# Reading a nanobody interface on a BrnT family toxin

The starting design is a 117-residue nanobody set against a BrnT family toxin from Pseudomonadota. Every structure and outcome here is computed, with nothing measured in a lab.

Target: MEISFDPAKSERNVRERGLPFTMAREFEWDSAVIEEDVRVDYGERRYCAFGYIAVRLFALVFTPRAGKIHVISLRKANSREVKRYAET

Starting binder: QVQLVESGGGLVQSGDSLRLSCTASGRTISFHLMGWYRQAPGKRRELVADIFIGGTTYYADSVKGRFTISRDNTKDTVYLQMNSLKPEDTAVYYCNASDFSRGLDYWGKGTQVTVSS

Computed backbone of the complex, before any changes:
């Protein structure tokens, strides 16, 4: 496993969105667009990456930890974000 | 096989500037994240700044406005411009580079920065 996460947050995300954080293992980093998440923060830096998992674009909120990704949030990108990603 | 080589450390006076460089050598690997950490004697290693391959940056609060991180992807090199140095900035500075797709994480041996009052 190359990722970490709070299991309780992953379970909540499954209930609310149908998206287990384990999906982030297949996130395509080489084509990802990275933005800093300006919603500060309880002591750790956060980034938002837009990238593909299979054929669909996702928004992944994470913090880097010693070459690993700690997943904070995962959702599908909305149509505006898909358009902005395509213009990048 | 990849080695990170830091340079640019030294002894300077309070208020001076220094520019650190870190170059990846060996087989070229695209790094999603490169950055600088520091460790003063008796203290835990702390993040100073990092920069993603696309240019997005992060700075620790203690260095915001004084330090600037940049990278040259054609040279596999990351830089840290350190302005308005303070004695509290005295530490060994380490370069770090990560490839998230392959789970690879590399560290340099460090370069000493000493800021006298």
């Amino acid at each position: 496993m190359e990722i970490s996460f709070d299991p309780a947050k992953s379970e909540r995300n499954v209930r609310e969105r149908g998206l287990p954080f384990t999906m982030a293992r297949e996130f395509e980093w080489d084509s990802a667009v990275i933005e800093e998440d300006v919603r500060v923060d309880y002591g750790e830096r956060r980034y938002c990456a837009f990238g593909y998992i299979a054929v669909r674009l996702f928004a992944l909120v994470f913090t880097p930890r010693a070459g690993k990704i700690h997943v904070i949030s995962l959702r599908k990108a909305n149509s505006r974000e898909v358009k902005r990603y395509a213009e990048t | 096989q990849v080695q990170l080589v830091e340079s640019g450390g030294g002894l300077v006076q309070s208020g001076d500037s220094l520019r650190l460089s870190c170059t990846a050598s060996g087989r070229t690997i695209s790094f999603h994240l490169m950055g600088w950490y520091r460790q003063a004697p008796g203290k835990r290693r702390e993040l100073v700044a990092d920069i993603f391959i696309g240019g997005t940056t992060y700075y620790a609060d203690s260095v915001k406005g004084r330090f600037t991180i940049s990278r040259d992807n054609t040279k596999d090199t990351v830089y840290l411009q350190m302005n308005s140095l303070k004695p509290e900035d005295t530490a060994v500075y380490y370069c770090n580079a990560s490839d998230f797709s392959r789970g690879l994480d590399y560290w340099g041996k460090g370069t000493q920065v000493t800021v006298s009052s």

Numbering runs sequentially along each chain rather than by an antibody scheme. Residues belong to the binder unless marked as the target's.

CDR2 lies across the target's strands. D50 forms a salt bridge with target R45 and a hydrogen bond with target Y47, while Y58 packs on both. F52 rests on target I34, Y47 and F62, and T56 lies along target I34, E35, E36 and Y47. Framework L47 also meets target R45.

CDR1 sets H32 against target W29 and D30, and L33 against target P64. In CDR3, F100 contacts target W29, P64, G67 and I69, and D105 touches target A66 and G67.

Each candidate is made from, and compared with, the template: the best design so far.

## CDR1 and the middle of CDR3

Q: Is H32K predicted to compromise binding relative to the template?

A: Yes, it is. H32 packs on target W29 and hydrogen-bonds to target D30. Lysine instead packs on target D30 and bonds to the backbone of target W29, D30 and A32. Two other hydrogen bonds vanish, from D50 to target Y47 and from T56 to the target I34 backbone, so the long side chain may pull CDR2 out of position.

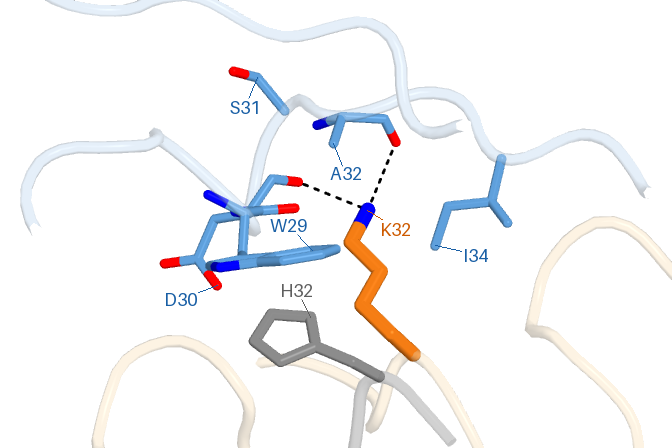
H32K beside target W29, D30 and A32, with the old side chain gray, the new one orange and target residues blue. Each close-up shows one of several predicted models, with close polar atoms joined by dashes; the text goes by what most predictions agree on, which may be fewer bonds.

Q: What is the predicted verdict on R102N: tighter, looser or the same binding?

A: Much looser. The candidate has no reliable pose, although R102 makes no steady contact with the target. The contacts do not explain this result.

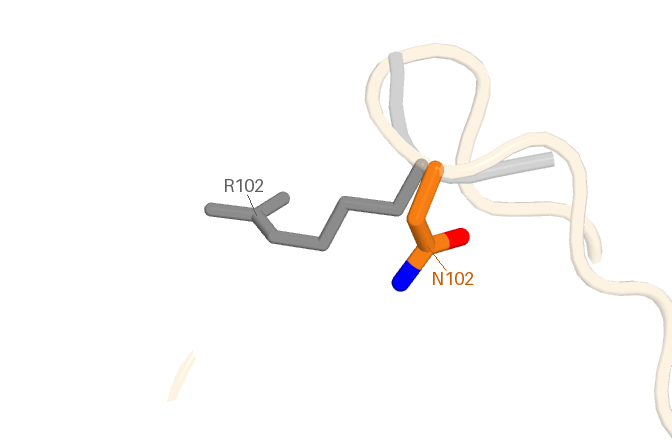
R102N laid onto the template's pose, with no target residue close enough to draw.

Q: Should L33S go into an affinity-maturation round?

A: No; it is predicted to undermine binding severely. L33 packs on target P64, and with serine the complex cannot be placed confidently. A small polar side chain is probably poor cover for proline's nonpolar ring.

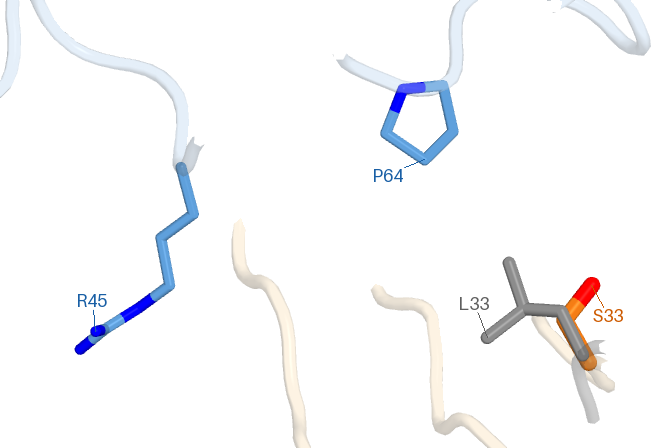
L33S with target R45 and P64.

## CDR2 and CDR3 across the target's face

Q: If you tried D50E, what outcome for binding would you anticipate?

A: A large predicted improvement. Glutamate keeps the salt bridge to target R45 and the hydrogen bond to target Y47, and adds packing against that arginine. Its extra methylene probably lets the same charge reach both partners more comfortably. D50E enters the template.

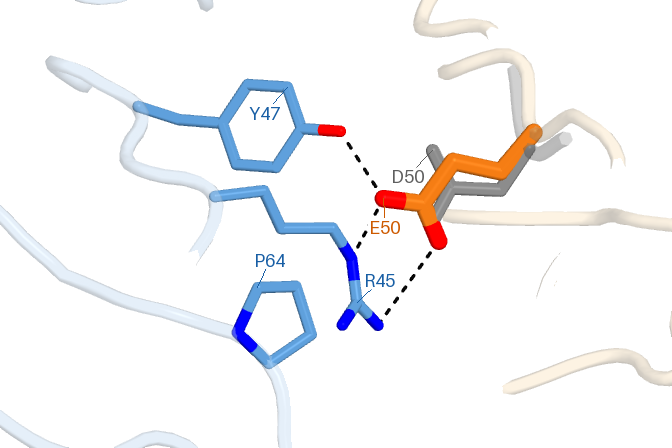
D50E with target R45, Y47 and P64.

Q: Are Y58I and F100R together expected to make a better binder?

A: No, a far worse one, with no dependable pose. In the template, Y58 packs on target R45 and Y47, and F100 now sits on target W29, F62 and I69. Arginine seems ill suited to that hydrophobic patch, but both rings are removed at once, so the blame cannot be divided.

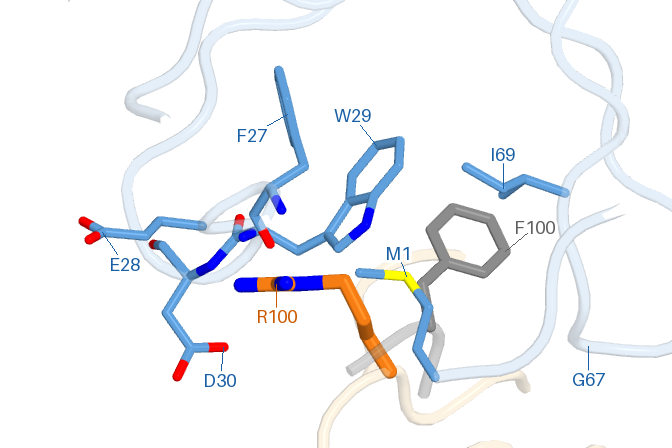
F100R laid onto the template's pose, near target W29, D30 and I69.

Q: I need a binder at least as good as the template. Is T56S with F100I predicted to clear that bar?

A: No, it falls far short, and its placement is uncertain. T56 bonds to the target I34 backbone and packs on target E35, E36 and Y47; serine keeps the hydroxyl but drops the methyl. Isoleucine is hydrophobic but lacks the broad face that F100 offers target W29, F62 and I69. Either loss could matter.

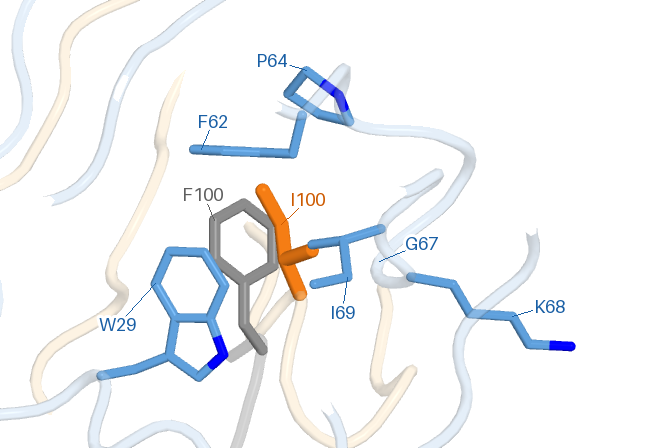
F100I laid onto the template's pose, near target W29, F62 and I69.

Q: Is S98N predicted to compromise binding?

A: No, it roughly matches the template. S98 only grazes target G67, whereas asparagine packs on it and bonds to its backbone. The new bond may merely replace one with water. The template keeps serine.

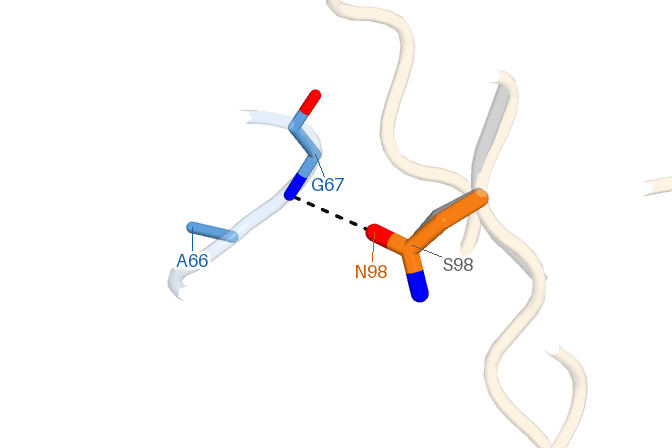
S98N with target A66 and G67.

Q: For F52Y with L104Q, is predicted binding tighter, looser or the same?

A: Much looser, with no convincing pose. F52 packs on target I34, Y47 and F62, where an added hydroxyl might be crowded or lack a partner. L104 has no steady target contact, but its substitution could still contribute.

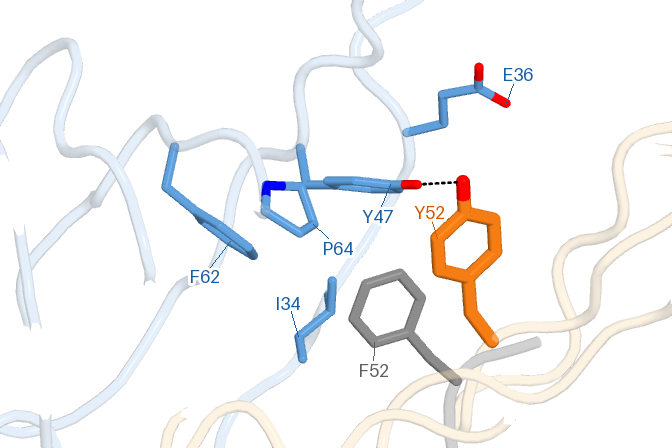
F52Y with target I34, Y47 and F62.

Q: Should T57R with S101V go forward for affinity maturation?

A: No; the pair is expected to weaken binding greatly, and no reliable pose emerges. T57 only brushes target E36, and S101 only brushes target M1, W29 and D30. Such light contacts explain little, and neither substitution is tested alone.

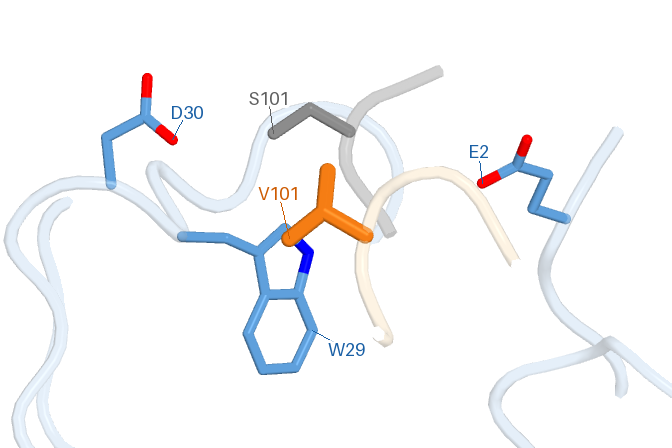
S101V with target E2, W29 and D30.

Q: What would you anticipate for binding from L33Y with F52Y?

A: A steep predicted decline, leaving the pose unresolved. L33 covers target P64, and F52 covers target I34, Y47 and F62. Two tyrosines bring bulk and hydroxyls to a largely nonpolar surface, which may not accommodate them. F52Y appears in two poor candidates, but always with a second substitution.

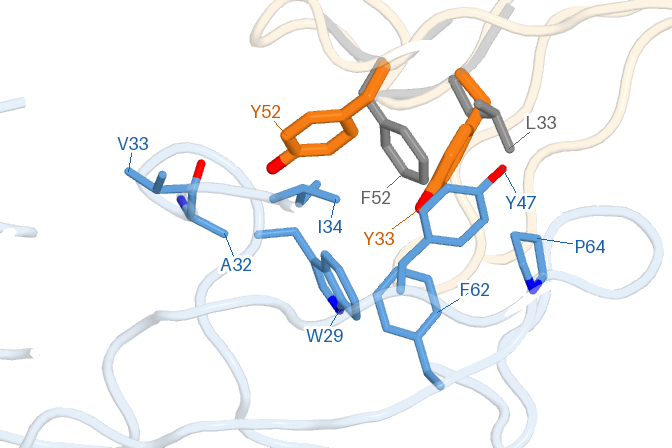
F52Y and L33Y laid onto the template's pose, near target I34, Y47, F62 and P64.

## Around target R45 and Y47

Q: Is Y58S with D105Y expected to make a better binder?

A: No, a worse one. Y58 packs on target R45 and Y47, while serine retains only the Y47 contact. Y105 touches target A66 and G67 just as aspartate does. The lost arginine packing is a plausible cause, though the two effects cannot be separated.

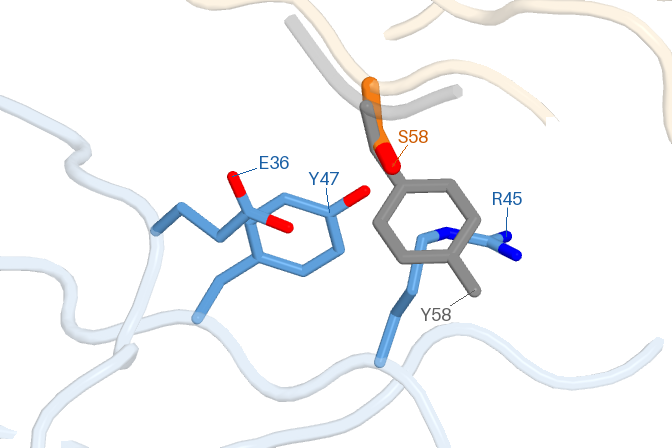
Y58S with target E36, R45 and Y47.

Q: I need binding at least as good as the template's. Is Y58F predicted to deliver it?

A: Yes, it is about level. Phenylalanine keeps the packing on target R45 and gives up that on target Y47, which suggests the hydroxyl is dispensable. The template keeps tyrosine.

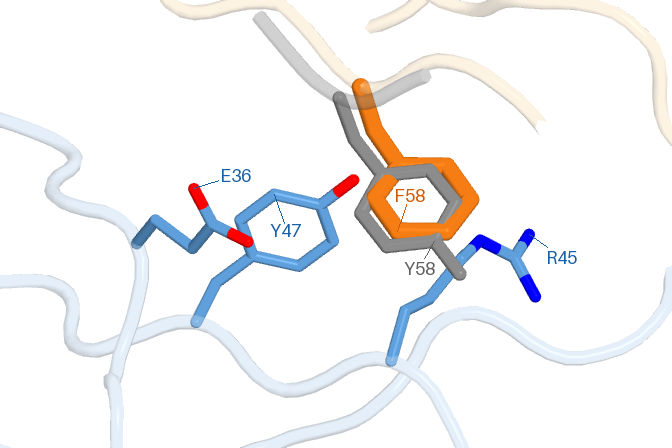
Y58F with target E36, R45 and Y47.

Q: Is Y58Q predicted to compromise binding?

A: Yes, severely. The ring that packs on target R45 and Y47 is gone, and no trustworthy pose remains. Set beside Y58F, this suggests a flat aromatic face suits the arginine better than a flexible amide. The ring is not essential to every pose, however, since the Y58S candidate retains one.

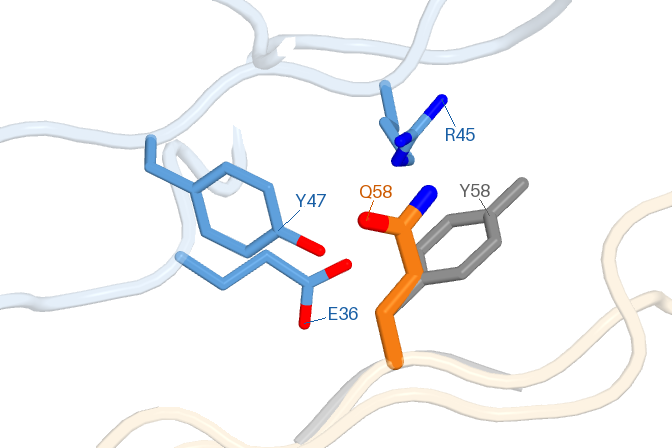
Y58Q laid onto the template's pose, near target E36, R45 and Y47.

## Around target F62 and P64

Q: Is binding modelled as tighter, looser or the same for L33F with L104I?

A: Much looser, and the binder finds no settled position. Phenylalanine may be too bulky where L33 meets target P64. L104 makes no steady contact, but an effect of isoleucine on the loop cannot be excluded.

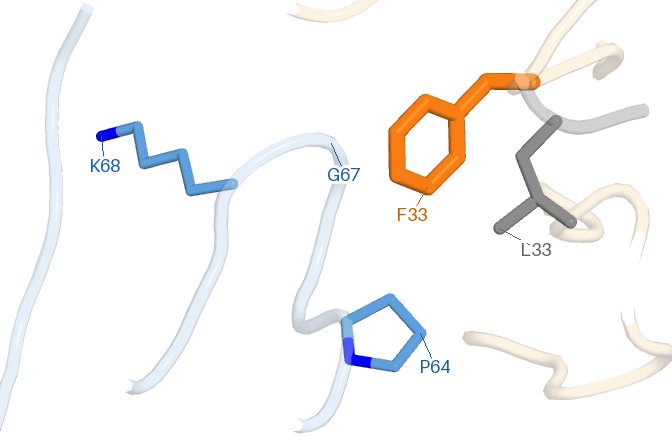
L33F with target P64, G67 and K68.

Q: Should L33F with E50L go into an affinity-maturation round?

A: No; predicted binding drops sharply, with no reliable pose. Besides enlarging the residue on target P64, this pair removes the carboxylate that engages target R45 and Y47. Leucine can form neither the salt bridge nor the hydrogen bond, though its share of the decline is unknown.

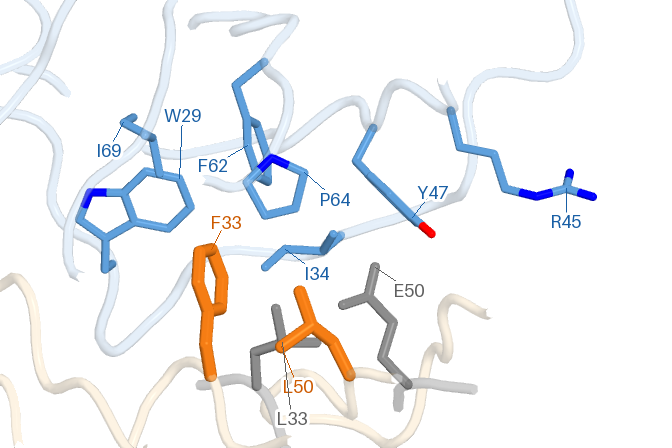
E50L and L33F with target R45, Y47, F62 and P64.

Q: If you tried F52H, what would you anticipate for binding?

A: A large predicted decline, with the pose left in doubt. Histidine is aromatic, but smaller and more polar than phenylalanine. This single substitution suggests that target I34, Y47 and F62 favor a nonpolar ring.

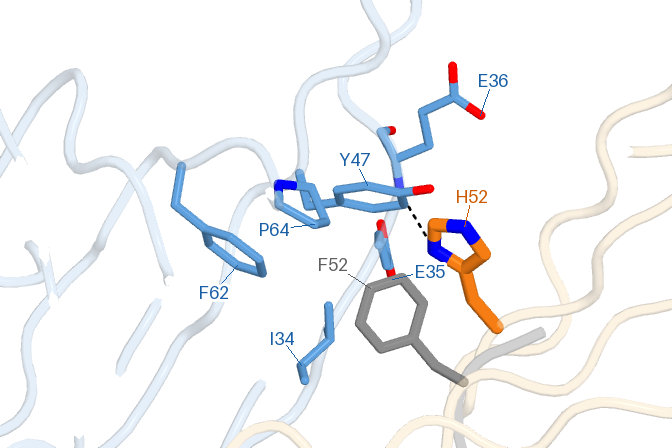
F52H with target I34, Y47 and F62.

## The edges of the interface

Q: Is D105N expected to make a better binder?

A: Yes, it is. D105 packs on target A66 and G67, while asparagine packs only on the glycine. E50 also loses its packing on target R45. The contacts do not explain the gain, but a neutral amide may be easier than a charge to place against this uncharged stretch of loop. D105N enters the template.

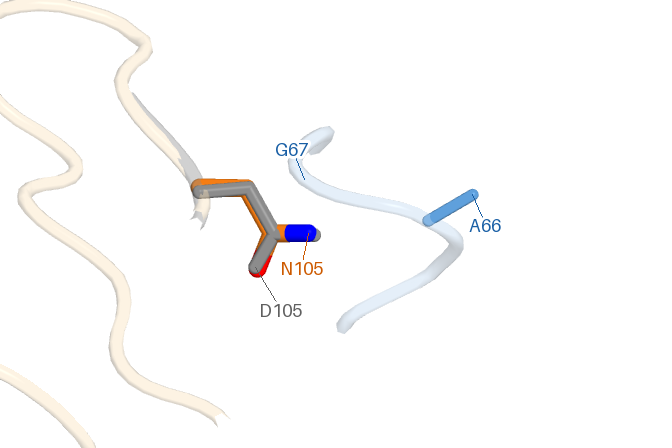
D105N with target A66 and G67.

Q: I need to at least match the template. Is H32T with T56V predicted to do so?

A: Yes, and to surpass it. T32 gives up histidine's contacts with target W29 and D30 and only grazes target I34. V56 loses the hydrogen bond to the target I34 backbone but still packs on target E35, E36 and Y47.

Elsewhere, F100 gains packing on target M1 and S101 bonds to the target D30 backbone, although D99 comes near the like charge of target D30. A smaller residue at 32 may let CDR3 settle closer, but neither substitution can be credited alone. Both are carried forward.

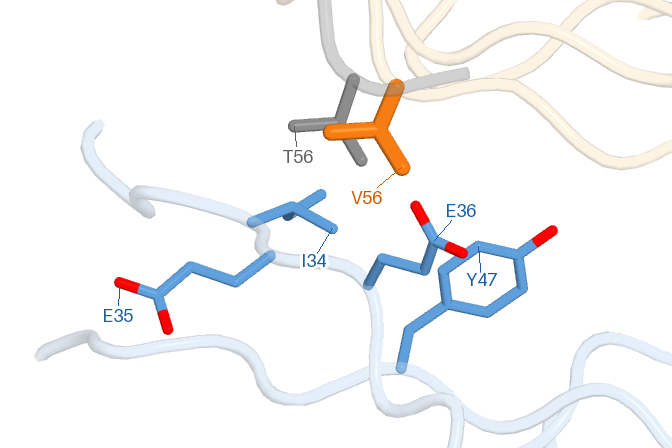
T56V with target I34, E35, E36 and Y47.

## What the target wants from a binder

The best design carries H32T, D50E, T56V and D105N. It has a confidently modelled interface and is predicted to bind far better than the start.

Final binder: QVQLVESGGGLVQSGDSLRLSCTASGRTISFTLMGWYRQAPGKRRELVAEIFIGGVTYYADSVKGRFTISRDNTKDTVYLQMNSLKPEDTAVYYCNASDFSRGLNYWGKGTQVTVSS

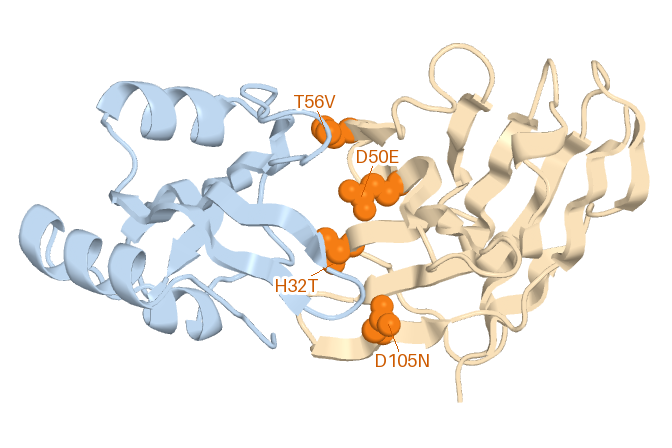
The whole final complex, with the target pale blue, the binder pale orange and side chains that differ from the start as orange spheres.

The predictions favor a hydrophobic center: leucine at 33 on target P64, phenylalanine at 52 on target I34, Y47 and F62, and phenylalanine at 100 on target M1, W29, F62 and I69. The evidence for F100 comes only from paired substitutions. Beside this center, they favor glutamate at 50 for target R45 and Y47, and tyrosine or phenylalanine at 58 against the same arginine.

At the edges, they favor neutral asparagine at 105, which in the final model bonds to the target G67 backbone, and threonine at 32 together with valine at 56.

They argue against serine at 33, histidine at 52, glutamine at 58, lysine at 32 and asparagine at 102. Larger rings at 33 also fare badly, though only in combinations. Extra hydrogen bonds alone do not ensure better predicted binding, and a residue with no steady target contact is not necessarily free to change.